Q: The target is a DUF5811 family protein from Halobacteriales, or possibly one domain of it: MHGNTPYTGPSEDADLSSEQLRTLQNDVASVTEQTRALLPDEFVVGSELTSRTDGTHGTVSVQPPVGRVISTGVPTDASDEEHSDLAHELAAGAALQVKRAISDVDPTAG

The starting binder is a nanobody: QVQLVESGGGLVQPGRSLRLSCAASGYISGLSVFAWYRQAPGKQRELVASIFLGGVTSYADSVKGRFTISRDNGKNTVYLQMNSLKPEDTAVYYCNVEDGDYWGQGTQVTVSS

Here is the predicted structure of the unmutated complex.
């Protein structure tokens, strides 16, 4: 018997089991640590678990030393390779935010 | 060469929604980053939202939670879903591809009673 039985009706959400929550925390931690490893210490990498009506979701975000926050969701079924891909894209996106912010002038139409 | 065509702008009342589209045509190489910018009269153009090939996104603080950027890689199209529109969202919205610095012609969004 798994913990996400639908017997309680359509409007009620099943709680995550302790094992499912631990797995999600590990997946989010994996992406977070890999992203942190790709960036200088001035970049702040953080994560958040959010309970929603459709389940618990994990998000990894990067606050660059200058520029806007960039973020992504972490699916619970993501492979180790997908974790690495997300981390690389987060790091590239964070670097782009710095590049945009260092340009004191908004992009202009040429 | 890449051409970008925005559509979906218009005149709407505050609190309503609009969905902008940006269709890209021509050769787009590598990992592209699409973005929406906007420029209000008398103001500098500002970044609104951006999206990477794999779905990593960033938003301006003024639109976070109200606007959603998305992309359909099969159609080379980027969307901006704009909810809970405010008069301060009035601007010409431009689509941009970071690779090669390509810009669309812009689409006007006017939020007014």

Where on the target is the site?

A: It spans helical residues D85, L86, E89, L90, G93, L96, Q97 and R100, strand residues I70, S71 and T72, and loop residues R68, V69, P107 and A109. Numbering runs sequentially along each chain and follows no antibody scheme. All structures and binding effects here are computed, with no experimental measurement behind them.

Q: Each edit is made on the running best, initially the starting nanobody. What does Y59W, in CDR2, do?

A: Predicted binding is weaker. Tryptophan is larger than tyrosine and lacks its hydroxyl, but neither the starting design nor this variant can be placed reliably on the target, so no contact explains the loss.

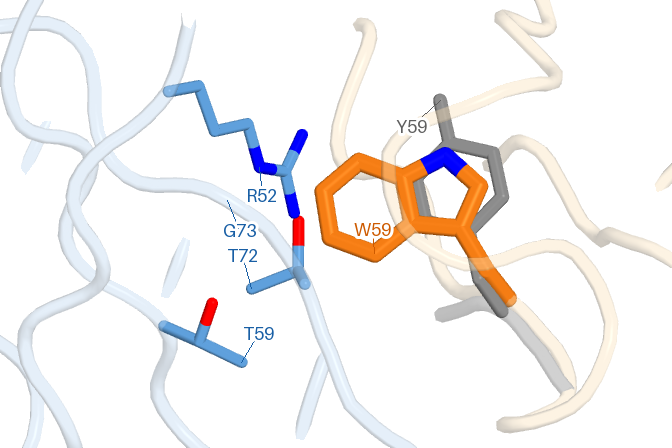
Y59W near target R52, T59, T72 and G73, with the old binder overlaid on the new pose, the old side chain gray, the new one orange and target residues blue. The close-ups each come from a single predicted structure, whose polar contacts are dashed; only those that persist from model to model count as bonds in the text.

Q: And its CDR2 neighbor, with S58G?

A: That edit is expected to hurt. Glycine removes a hydroxyl and frees the backbone, though with both poses uncertain, the cause remains open.

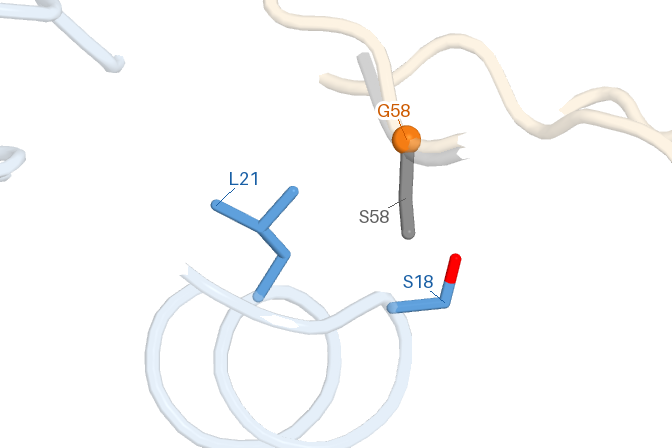
S58G near target S18 and L21, with the old binder overlaid on the new pose.

Q: What about F52S, in the same loop?

A: The variant is less likely to bind, by the model. An aromatic ring gives way to a small polar group, but there is no dependable pose to show what either touches.

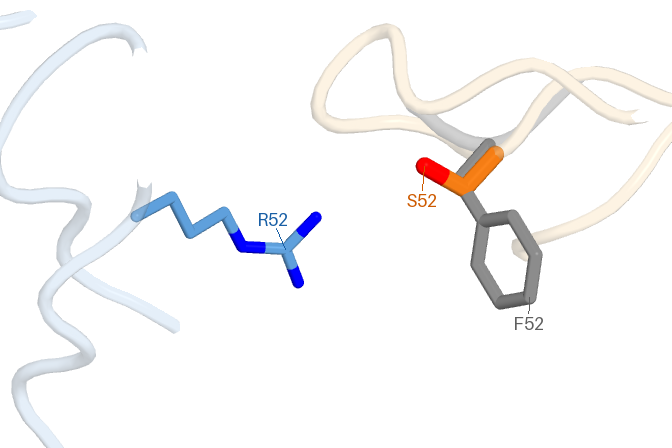
F52S near target R52, with the old binder overlaid on the new pose.

Q: How does V56N, also in CDR2, fare?

A: It is inferior by the score. A branched hydrocarbon becomes a polar amide, and the binder's placement stays unresolved.

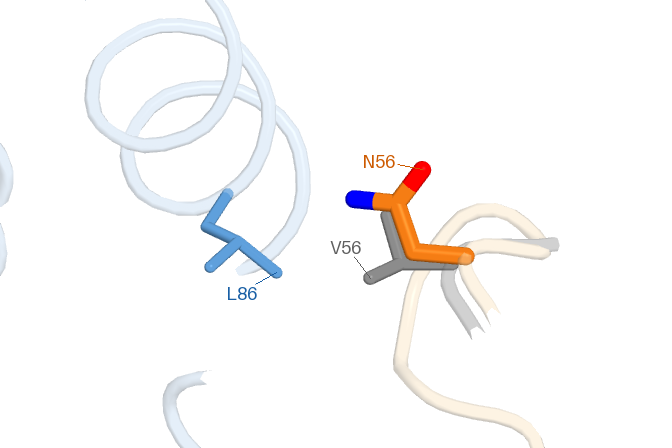
V56N near target L86, with the old binder overlaid on the new pose.

Q: And V56A at that position?

A: Predicted affinity increases greatly, and this variant becomes the running best. The binder now adopts a well-defined pose, with A56 resting against target I70. Since alanine outperforms both valine and asparagine, a reasonable inference is that this spot has room only for a small side chain.

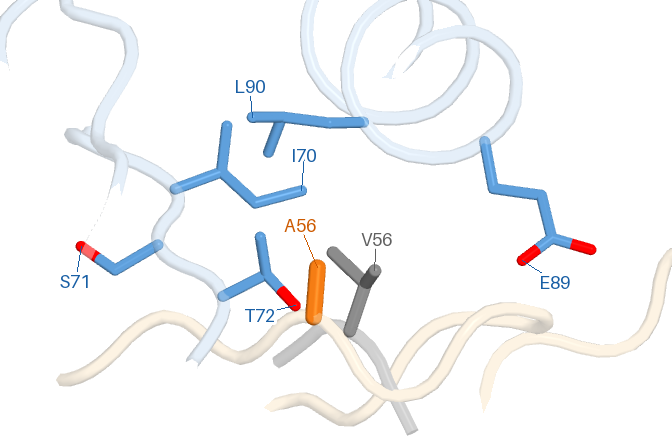
V56A with target I70, S71, T72, E89 and L90.

Q: With A56 carried forward, what does E98Q in CDR3 do?

A: It makes predicted binding far weaker. Binder E98 lies against target R100 and forms a salt bridge with it, whereas the glutamine variant has no reliable pose. Glutamine keeps roughly the same shape but is neutral, which suggests that the negative charge matters.

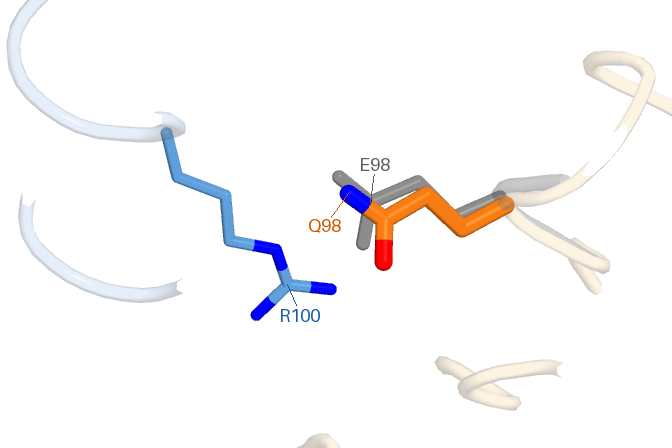
E98Q with target R100, the variant overlaid on the earlier pose.

Q: What does S58G do on this background?

A: The variant is far less likely to bind, by the model. In the running best, binder S58 hydrogen-bonds to target Q97 and to the backbone of target V69. Glycine has no hydroxyl to bridge them, which may be why the pose becomes uncertain.

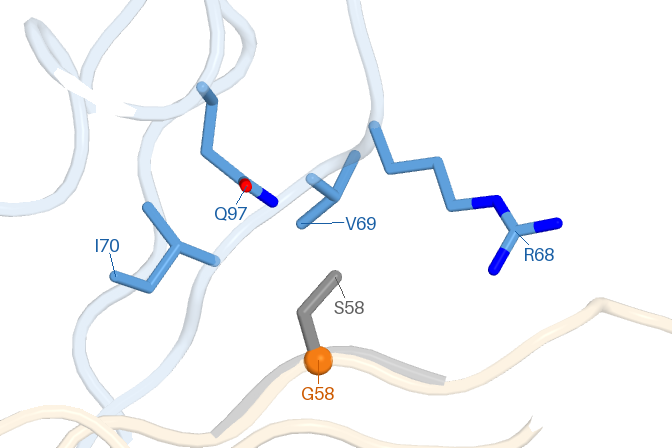
S58G with target R68, V69, I70 and Q97, the variant overlaid on the earlier pose.

Q: How about A56S?

A: It is expected to hurt badly. Alanine's contact with target I70 gives way to an unresolved pose. Serine adds only a hydroxyl, so small size alone seems insufficient: a polar group is probably costly to bury beside isoleucine, a reading that also fits asparagine.

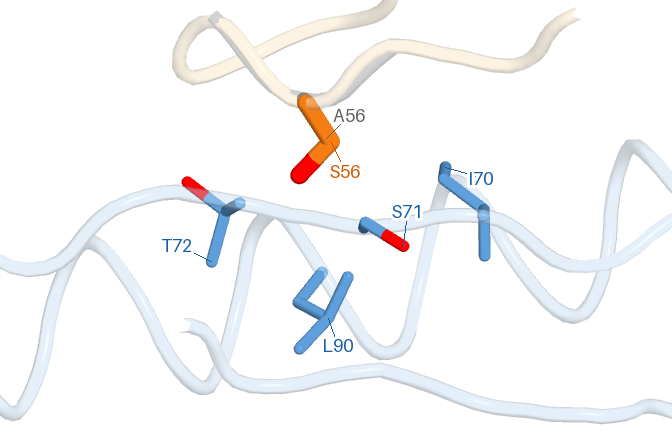
A56S with target I70, S71, T72 and L90, the variant overlaid on the earlier pose.

Q: And Y59W, now alongside A56?

A: Predicted affinity decreases sharply. Binder Y59 only grazes target R68, yet with tryptophan the model cannot place the binder with confidence. So light a contact does not explain so large a loss.

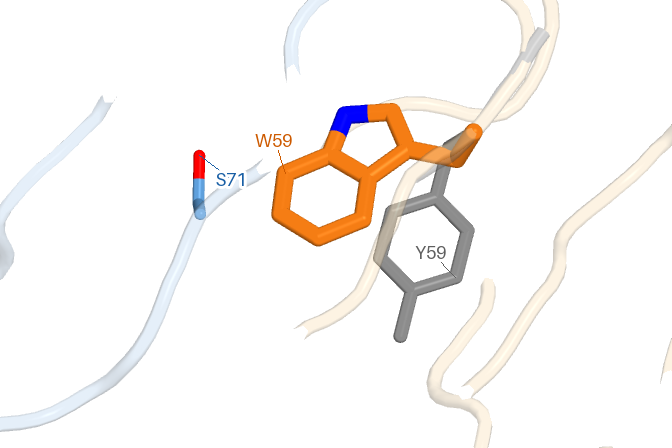
Y59W with target S71.

Q: What happens with S58T?

A: This variant is far inferior by the score, and its pose is uncertain. Threonine keeps a hydroxyl, but its added methyl may prevent the geometry that lets serine reach target V69 and Q97.

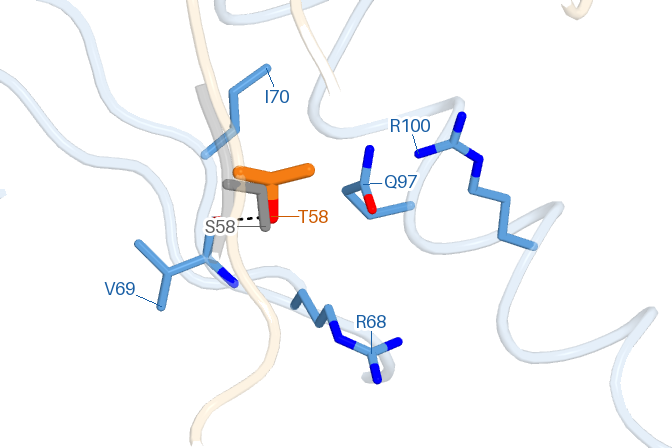
S58T with target R68, V69, I70, Q97 and R100.

Q: Over in CDR1, what does V33I do?

A: Predicted binding is much weaker. Binder V33 brushes target L96 and R100, while isoleucine keeps no consistent contact. The backbone hydrogen bond from framework L47 to target R68 also disappears, so the extra bulk may shift how the binder sits.

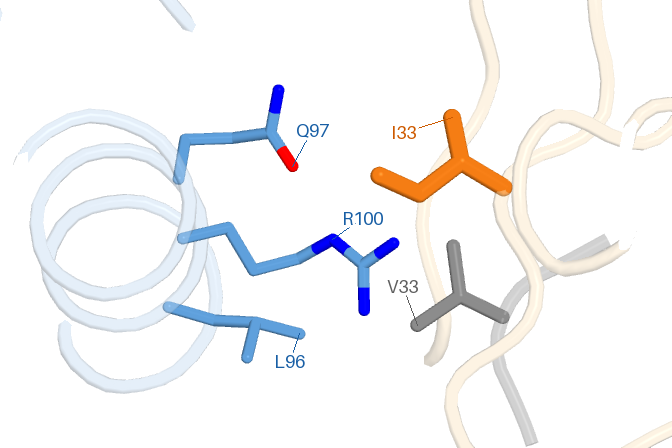
V33I with target L96, Q97 and R100.

Q: And V33E?

A: Predicted affinity is essentially unchanged, so valine stays. The glutamate makes a salt bridge with target R100, which binder L47 now also touches, and target E89 gains contact with binder F52 and a hydrogen bond from the G54 backbone. However, binder S50 loses its hydrogen bond to R100, and target Q97 loses both F52's packing and S58's hydrogen bond. The gains and losses plausibly cancel.

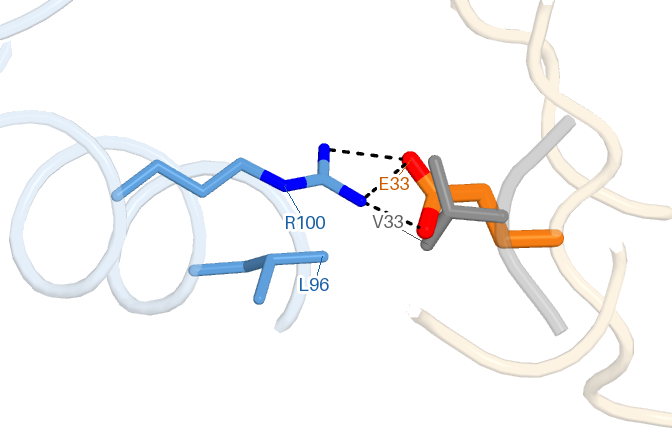
V33E with target L96 and R100.

Q: Back in CDR2, how does G54E fare?

A: It is about level by the score and is not kept. Binder G54 only skims target L86 and E89. Glutamate settles against E89, as does binder F52, and the backbone at binder positions 53 and 54 hydrogen-bonds to it. Binder L47 also gains contact with target R100. Against that, F52 leaves target Q97, and the new negative charge sits near target D85, where repulsion may offset the gains.

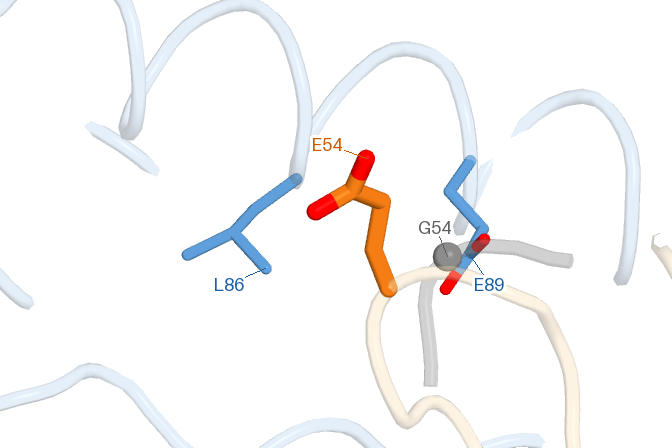
G54E with target L86 and E89.

Q: What about S50T, also in CDR2?

A: The edit is expected to help, and it joins A56 in the running best. Threonine preserves serine's hydrogen bond to target R100 and also packs against that residue. Its methyl probably supplies extra contact with the long arginine side chain.

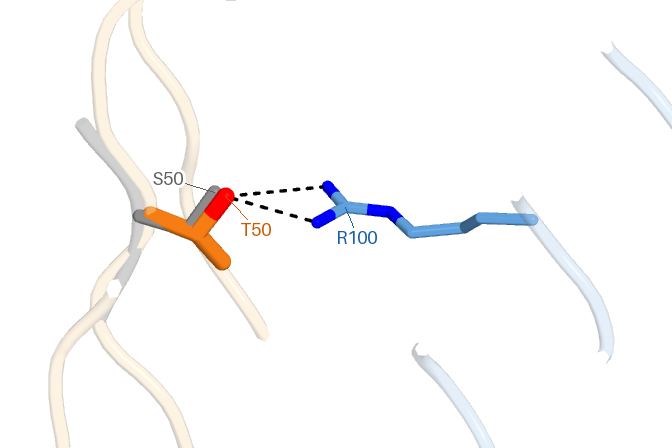
S50T with target R100.

Q: With T50 and A56 in place, what does G54L do?

A: Predicted binding is far stronger, making this the running best. Glycine scarcely reaches target T72, L86 and E89, whereas leucine nestles against D85, L86 and E89. The binder backbone at positions 53, 54 and 55 gains hydrogen bonds to E89, and binder F52 now touches it too. Leucine likely covers this helix surface without the repulsion that glutamate brings.

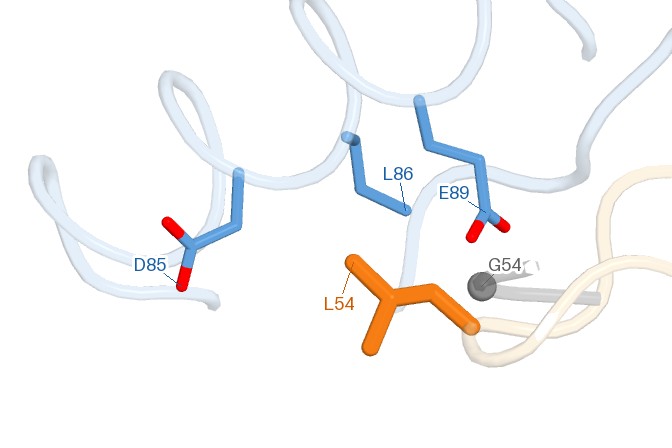
G54L with target D85, L86 and E89.

Q: How does S58N fare on that design?

A: By the model, the variant is much less likely to bind. Asparagine leans on target R68 instead of making serine's hydrogen bonds to target V69 and Q97. Its longer amide apparently cannot stand in for the short hydroxyl.

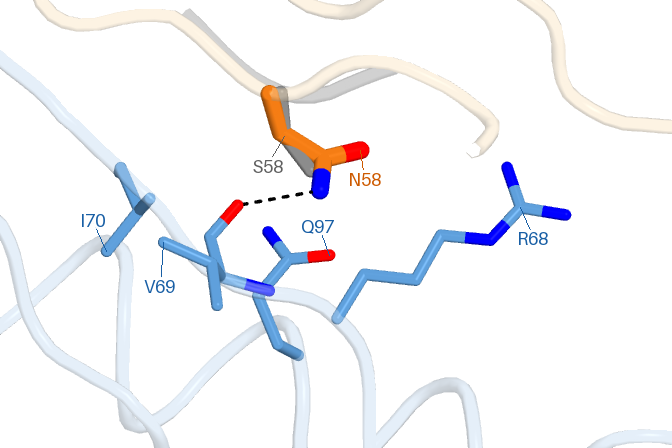
S58N with target R68, V69, I70 and Q97.

Q: And L54F?

A: Predicted affinity decreases. Phenylalanine retains the packing with target D85 and E89 and the backbone hydrogen bond to E89, but loses target L86. A flat, rigid ring may fit that nonpolar neighbor less well than branched leucine does.

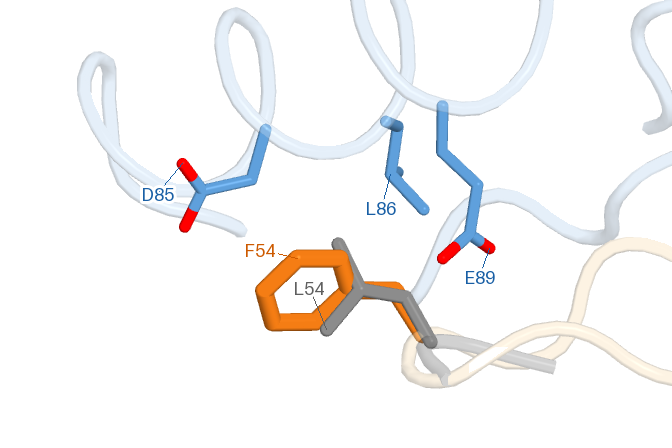
L54F with target D85, L86 and E89.

Q: What does S58E do?

A: It is expected to hurt severely. Serine's hydrogen bonds to target V69 and Q97 give way to an uncertain pose. Although the site has arginines, glutamate is probably too long for serine's role.

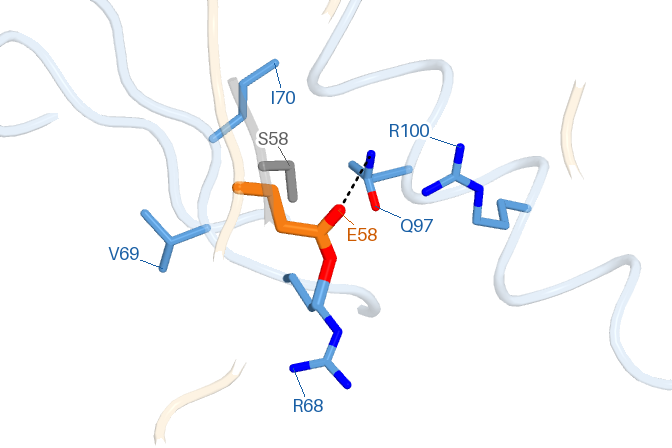
S58E with target R68, V69, I70, Q97 and R100.

Q: Which design is best overall?

A: The one carrying S50T, G54L and V56A, with a confidently modelled interface and far stronger predicted binding than the start: QVQLVESGGGLVQPGRSLRLSCAASGYISGLSVFAWYRQAPGKQRELVATIFLLGATSYADSVKGRFTISRDNGKNTVYLQMNSLKPEDTAVYYCNVEDGDYWGQGTQVTVSS

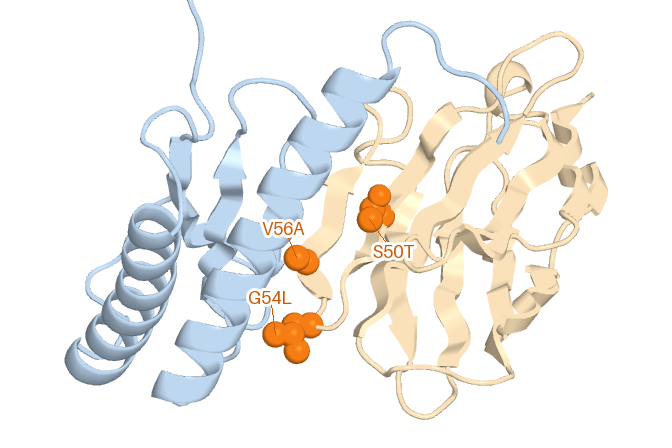
The final complex, with the target pale blue, the binder pale orange and the side chains from S50T, G54L and V56A as orange spheres.

Q: So what does this target want from a binder?

A: The predictions favor an interface carried mainly by CDR2. The binder backbone from L53 through A56 hydrogen-bonds to target E89, T57 pairs backbone to backbone with target S71, and the F52 ring lies across target I70, E89, G93 and L96. Target R100 is held by threonine at binder position 50, a negative charge at 98 and framework L47, which also engages target R68.

Along CDR2, they favor leucine at 54 to reach target L86, small nonpolar alanine at 56 beside target I70, and serine at 58 to link target V69 and Q97. They disfavor larger or polar residues at 56, every tested replacement at 58, phenylalanine at 54, serine at 52, glutamine at 98, tryptophan at 59 and isoleucine at 33. Glutamate at 33 or 54 adds contacts without a predicted gain, so a new contact has to be weighed against what it disturbs.